User: The target is an acyl-CoA thioesterase from Gemmatimonadota.

Target sequence: MSFAKHGLQVFEIPITVQPEDIDDNDHVNNVVYLRWIFDVALAHWNVSAPPEMKQQYGWVATRHEIDYRREAVLGDAIVAHTWIGGVDSRRFERHTEIVRVSDDHVLARGKSLWTLLSRDTGRITRIPPEMIELFKAYMHQT

Starting minibinder: MDGELFLSKIIHVKENGNSITVTLDVYKDGSFRLKIDIDDSDGKEAEEYLKVALELVEKALKFLR

A model of the two together, with the target as the first chain:
């Protein structure tokens, strides 16, 4: 059962499997799952952060753990769900589930460490408290 | 991922003060877990290193099939 089915708030985007996502075995290529994990993380950031904050800061993911559980095929309707499972001074621990809509099966689960960069200096910087507040509704310990 | 482990491989690559560690655990039920750790001190090249790591993993998975 996916994390979203427990009634906690998650950010989500719909995903449409494209023909170019399919490998020679008629399944979604494994690298595409990571692209989907990045897509929902970026969408969450872009929707939530005000323009000045996006001009001042960027993110880099430096650690990924991805559990590949089930394959996806062309025609599957998929939703990516994401939330923040932990925060330290400079990083969000982001969790993602890739869920097939037809049967509510979790196809993959990801845990990624996203490190905050200052665009002005190009260096790792501390997460400002106002940024933590923007994402508070999506912060759940898992 | 509750299944019995069939295979575990680790690849560690160092280049120009940066490193990538890739761990691939394959389970007998056909599921697998991928861990990618990128030590890129300035953060500017992590995405490119990640793409290379995923290409290496994809090639490895083809040999298991």
């Amino acid at each position: 059962m996916s994390f979203a089915k427990h009634g906690l708030q998650v950010f989500e985007i719909p995903i449409t499997v494209q023909p170019e996502d399919i490998d020679d075995n008629d399944h979604v290529n494994n690298v595409v799952y990571l692209r989907w994990i990045f897509d929902v993380a970026l969408a969450h950031w872009n929707v939530s952060a005000p323009p000045e904050m996006k001009q001042q800061y960027g993110w880099v993911a430096t650690r990924h753990e991805i559990d590949y559980r089930r394959e996806a095929v062309l025609g599957d309707a998929i939703v990516a769900h994401t939330w923040i499972g932990g925060v330290d001074s400079r990083r969000f621990e982001r969790h993602t589930e890739i869920v097939r809509v037809s049967d509510d099966h979790v196809l993959a689960r990801g845990k990624s460490l996203w490190t905050l960069l200052s665009r002005d200096t190009g260096r790792i910087t501390r997460i400002p408290p106002e940024m933590i507040e923007l994402f508070k509704a999506y912060m759940h310990q898992t | 991922m509750d299944g019995e482990l069939f295979l575990s491989k680790i690849i560690h690559v160092k280049e120009n003060g940066n490193s990538i560690t890739v761990t691939l655990d394959v389970y007998k039920d056909g599921s697998f877990r991928l861990k990618i750790d990128i030590d890129d001190s300035d953060g500017k090249e992590a995405e490119e290193y990640l793409k290379v790591a995923l290409e290496l993993v994809e090639k490895a998975l083809k040999f298991l099939r």

Reply: All structures and outcomes here are computed predictions, not measurements.

User: The first trial is S31Y/K35R/D37S/L54R. Binder S31 grazes target Y68 and R69, K35 touches E65, D37 pairs with R63, and L54 rests on target V31 and L34. Should these changes go into affinity maturation?

Reply: No, they are predicted to undermine binding, so the start remains the reference, the design to beat. Binder Y31 meets R69 and R35 gains a salt bridge to E65, but S37 only hydrogen-bonds to R63. R54 leaves target L34 and sits near target R35. Repulsion there may contribute, though no change is isolated.

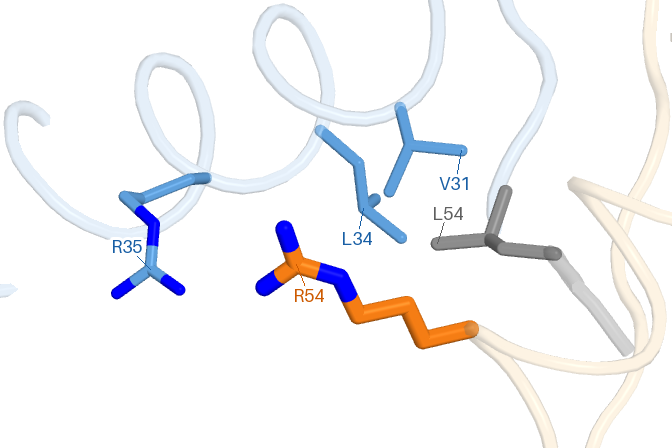
L54R beside target V31, L34 and R35, with the old side chain gray, the new one orange and the target's residues blue. These views use one predicted model apiece and draw its polar contacts as dashes; the text counts only contacts that most of the models share.

User: Binder F32 touches target N30 and Y68, and shares a backbone hydrogen bond with Y68. Is F32L an upgrade over the reference?

Reply: No, it is a predicted sideways move. Leucine loses N30 but keeps both Y68 interactions, suggesting the ring is dispensable.

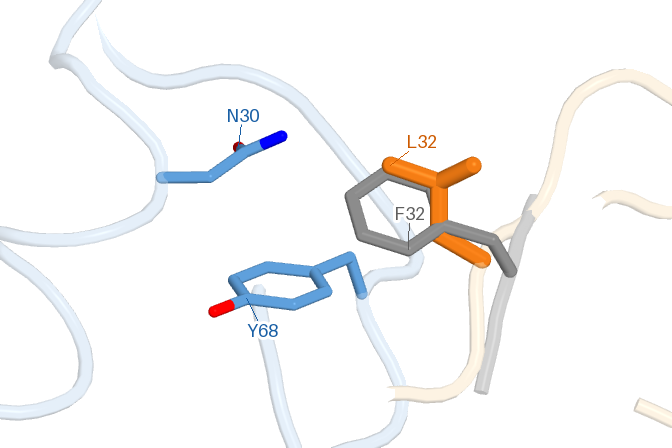
F32L with target N30 and Y68.

User: Is F32Y, at that same site, a gain or a loss?

Reply: Neither, as modelled. Tyrosine keeps the contacts and adds a hydrogen bond to target N30, which may merely replace one with water.

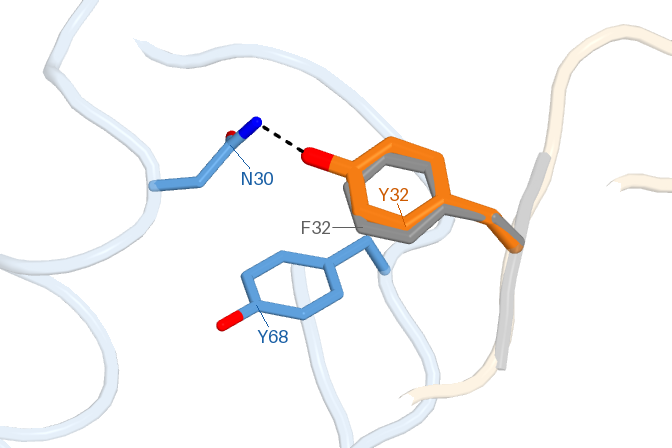
F32Y with target N30 and Y68.

User: Binder R33 pairs with target D67, L34 and I36 bond to the backbone of target I66 and H64, and E58 lies near target D23. Is R33A/L34M/I36R/E58V an upgrade or a downgrade?

Reply: A large predicted downgrade. The binder cannot be placed reliably, so its new contacts are unknown. Removing a salt bridge while putting charge at a hydrophobic strand position may be responsible.

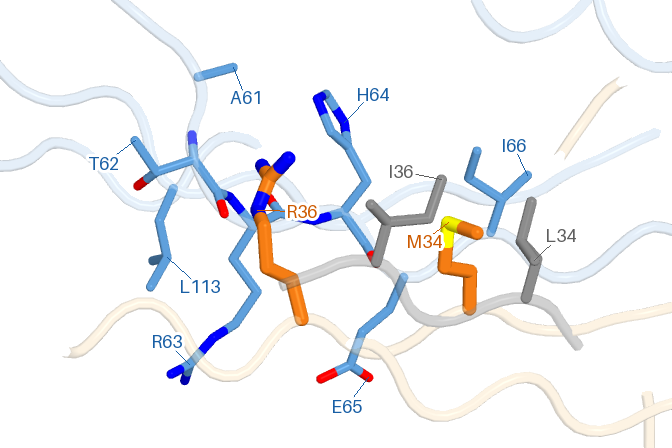
L34M and I36R overlaid on the reference pose, near target H64, E65 and I66.

User: Binder L61, on the helix, only brushes target N30. Should L61F go into affinity maturation?

Reply: Yes, it is expected to boost binding and becomes the reference. F61 packs against target N30, V31 and Y68, so the larger ring probably fills space that leucine leaves open. Elsewhere, the binder gains contacts with target I66 and V60, while L54 loses V31.

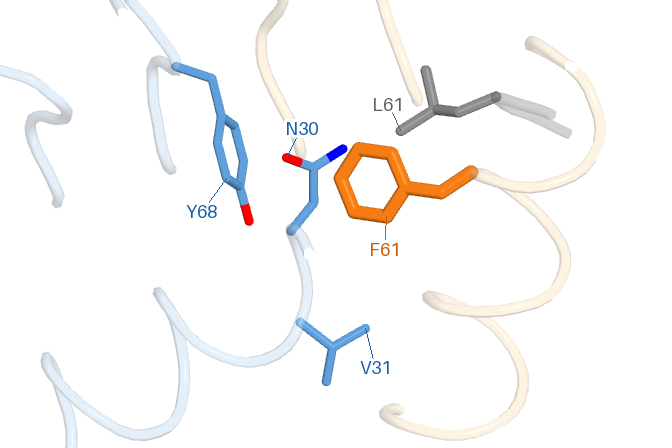
L61F with target N30, V31 and Y68.

User: Along the binder strand, R33, L34, K35 and I38 meet target D67, I66, E65 and T62, respectively. Is R33H/L34W/K35F/I38Y an upgrade over the reference?

Reply: No, it is a steep computed downgrade, with no dependable bound arrangement. So many rings may crowd the paired strands or disturb the binder's fold.

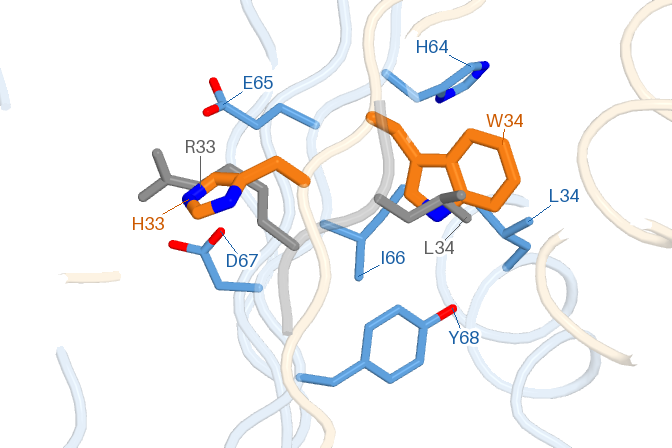
L34W and R33H overlaid on the reference pose, near target I66, D67 and Y68.

User: Binder F32 and F61 both touch target N30 and Y68, while A46 meets V60 and E58 meets V31. Is F32W/A46S/E58H/F61I a gain or a loss?

Reply: A large predicted loss, leaving the binder's placement uncertain. Giving up the F61 ring is a plausible cause, but the other changes could matter too.

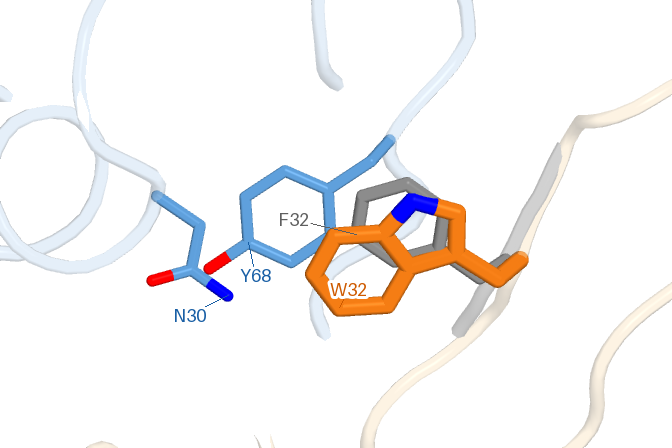
F32W with target N30 and Y68.

User: Is F32K, replacing the binder ring against target N30 and Y68, an upgrade or a downgrade?

Reply: A predicted upgrade, and it joins L61F in the reference. Lysine keeps the backbone bond and packing with Y68 but loses N30. Leucine does the same without benefit, so these contacts do not explain the gain.

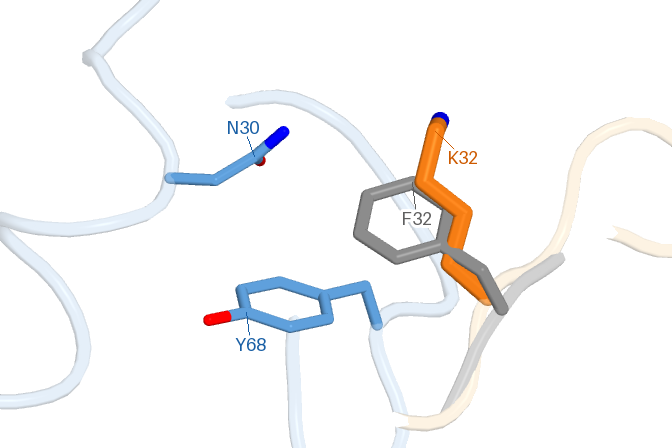
F32K with target N30 and Y68.

User: Binder L34 bonds to the backbone of target I66 and nestles against I66 and Y68. Should L34Y go into affinity maturation?

Reply: No, it is predicted to undermine binding severely, and no reliable complex emerges. This lone change suggests that the site cannot accommodate a bulky ring with a polar tip.

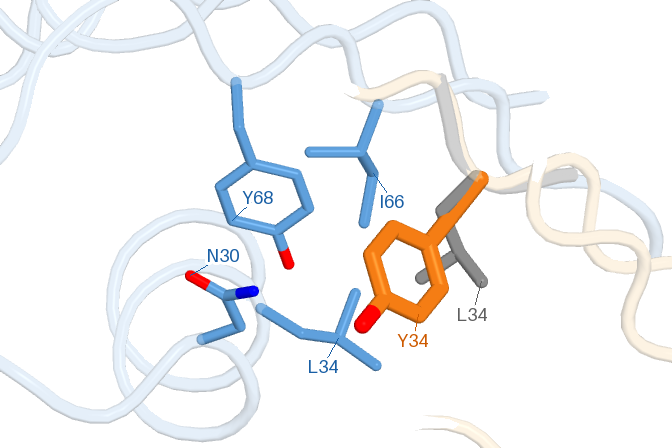
Binder L34Y with target N30, L34, I66 and Y68.

User: Binder K35 lies against target E65. Is K35I an upgrade over the reference?

Reply: No, it is modelled as a sideways move. Isoleucine also touches E65, so a positive charge seems unnecessary here.

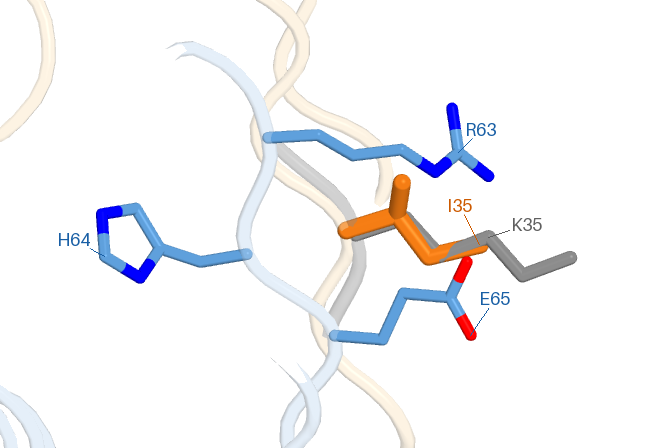
K35I with target R63, H64 and E65.

User: Binder K32 touches target Y68, R33 and D37 form salt bridges with D67 and R63, and F61 meets N30 and Y68. Is K32R/R33K/D37N/F61M a gain or a loss?

Reply: A large computed loss. Each position keeps its partners, but both salt bridges disappear, with N37 hydrogen-bonding to R63 instead. Weaker charge pairing and the missing F61 ring may add up.

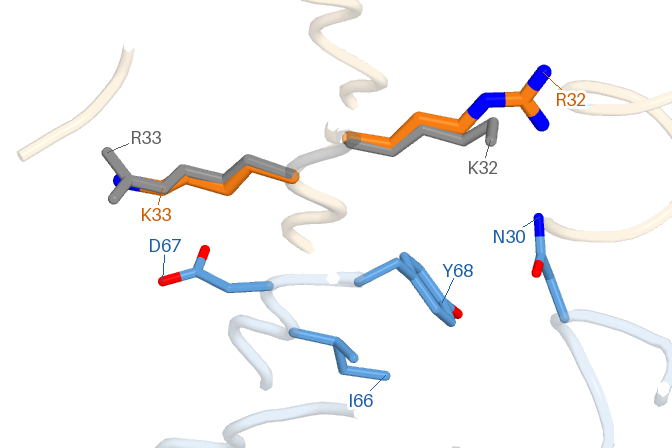
K32R and R33K with target N30, D67 and Y68.

User: Is D37E, lengthening the binder acid paired with target R63, an upgrade or a downgrade?

Reply: Neither, by prediction. E37 rests against R63, binder D39 takes over the salt bridge, and the I38 backbone also bonds to R63. The exchange seems to come out even.

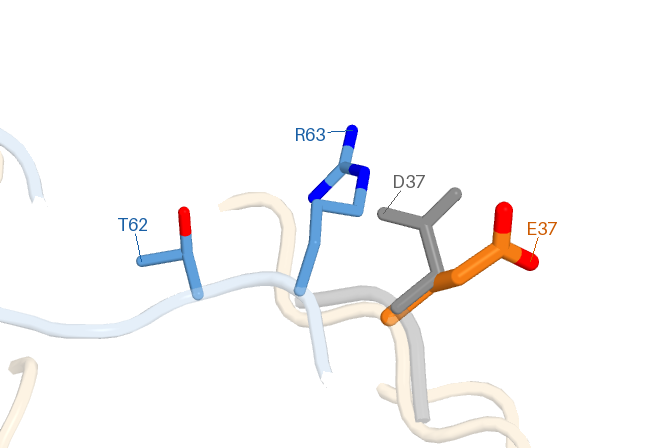
D37E with target T62 and R63.

User: Binder E58 leans on target V31. Should E58M go into affinity maturation?

Reply: It is optional, as predicted binding is about the same, and the reference keeps E58. Methionine also touches V31, so extra hydrophobicity apparently adds little.

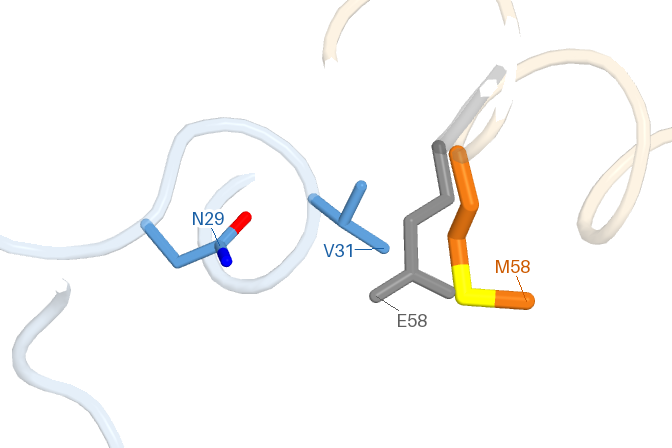
E58M with target N29 and V31.

User: Binder K32 and F61 touch target Y68, R33 pairs with D67, and V57 meets target L34. Is K32F/R33V/V57Y/F61R an upgrade over the reference?

Reply: No, it is a large predicted downgrade, without a trustworthy placement. It discards two favorable changes and a salt bridge, and Y57 may crowd the interface, but their effects cannot be separated.

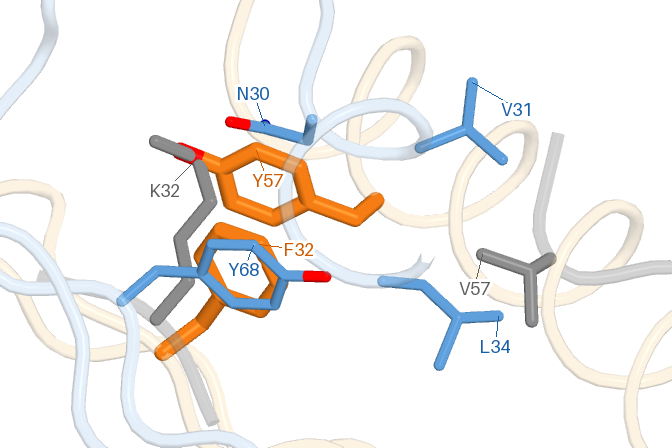
K32F and V57Y with target N30, V31, L34 and Y68.

User: The binder's terminal R65 forms a salt bridge with target D23. Is R65Q a gain or a loss?

Reply: A wash, as computed. Glutamine hardly reaches D23, suggesting that this bridge at the chain's end contributes little.

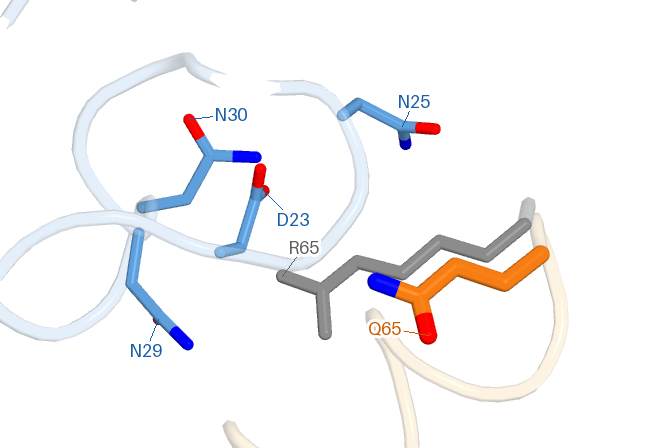
R65Q with target D23, N25, N29 and N30.

User: Binder R33 pairs with target D67, while I38, L50 and E58 touch target T62, F38 and V31, respectively. Is R33K/I38L/L50S/E58K an upgrade or a downgrade?

Reply: Neither; it is a predicted sideways move. Binder K33 touches D67 without the bridge, L38 and K58 keep their partners, and S50 loses target F38. Both lost interactions may be dispensable, unless the other changes compensate.

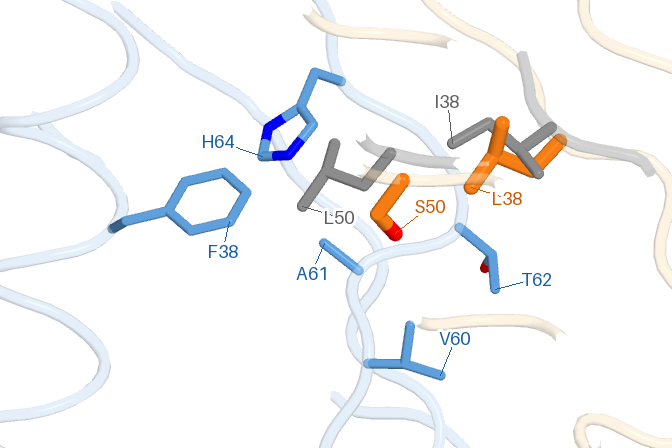
I38L and L50S with target F38, V60, A61 and T62.

User: Binder S31 skims target Y68. Should S31T go into affinity maturation?

Reply: It is optional, with binding expected to be unaffected, and the reference stays. Threonine only grazes target Y68 and R69, probably too lightly to matter.

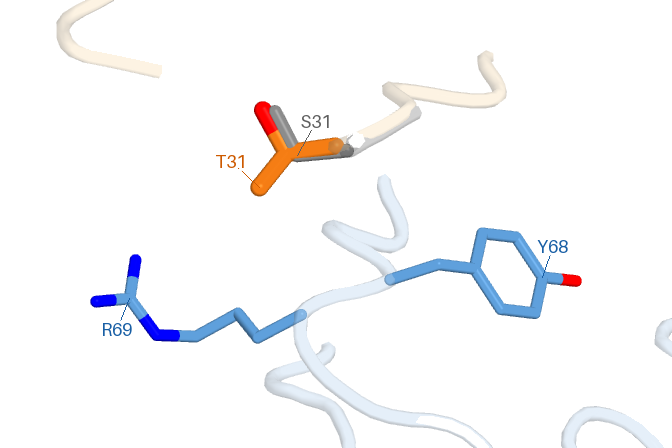
S31T with target Y68 and R69.

User: Binder loop residues N16 and D40 lack stable target contacts, D37 pairs with target R63, and G43, on the helix, brushes target L117, G122 and I124. Is N16E/D37E/D40Y/G43V an upgrade over the reference?

Reply: Yes, it is a predicted upgrade and becomes the reference. V43 packs against L117 and I124, Y40 reaches target T62, and E16 still has no steady partner. E37 again hands the R63 salt bridge to binder D39. Since D37E alone is neutral, the added packing is the likeliest explanation, though neither V43 nor Y40 is tried alone.

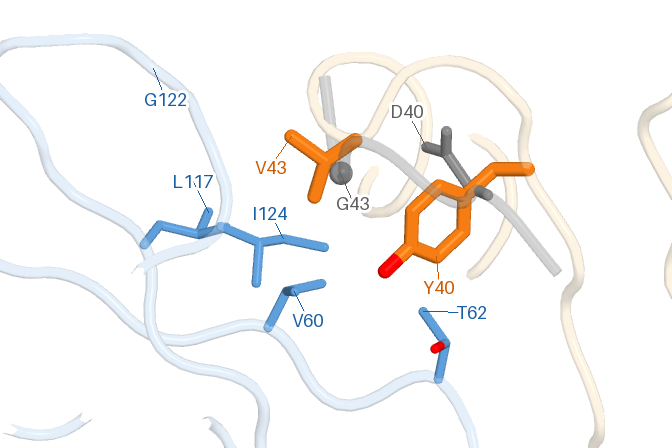
G43V and D40Y with target T62, L117, G122 and I124.

User: Which design is best overall, and what does this target want?

Reply: The best carries N16E/F32K/D37E/D40Y/G43V/L61F. It is predicted to bind far better than the start, with a confidently modelled interface.

Final sequence: MDGELFLSKIIHVKEEGNSITVTLDVYKDGSKRLKIEIDYSDVKEAEEYLKVALELVEKAFKFLR

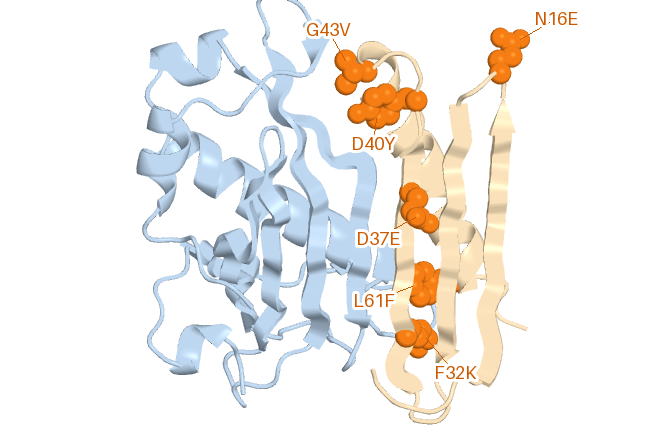
The final complex, with the target pale blue, the binder pale orange and side chains that differ from the start as orange spheres.

The predictions favor a binder strand whose positions 32, 34, 36 and 38 make backbone hydrogen bonds with target Y68, I66, H64 and T62. They favor lysine at 32, leucine at 34 and aliphatic side chains at 36 and 38, with an acid at 37 or 39 facing target R63.

On the binder helix, they favor phenylalanine at 61 against target N30 and Y68. Valine at 43 against target L117 and I124, together with tyrosine at loop position 40, probably helps too. Binder positions 31, 35, 58 and 65 tolerate the single changes tried.

The predictions argue against a bulky aromatic at binder 34. Less certainly, because these changes come in groups, they disfavor arginine at 36 or 54, replacing F61, and losing the salt bridges to target R63 and D67 together.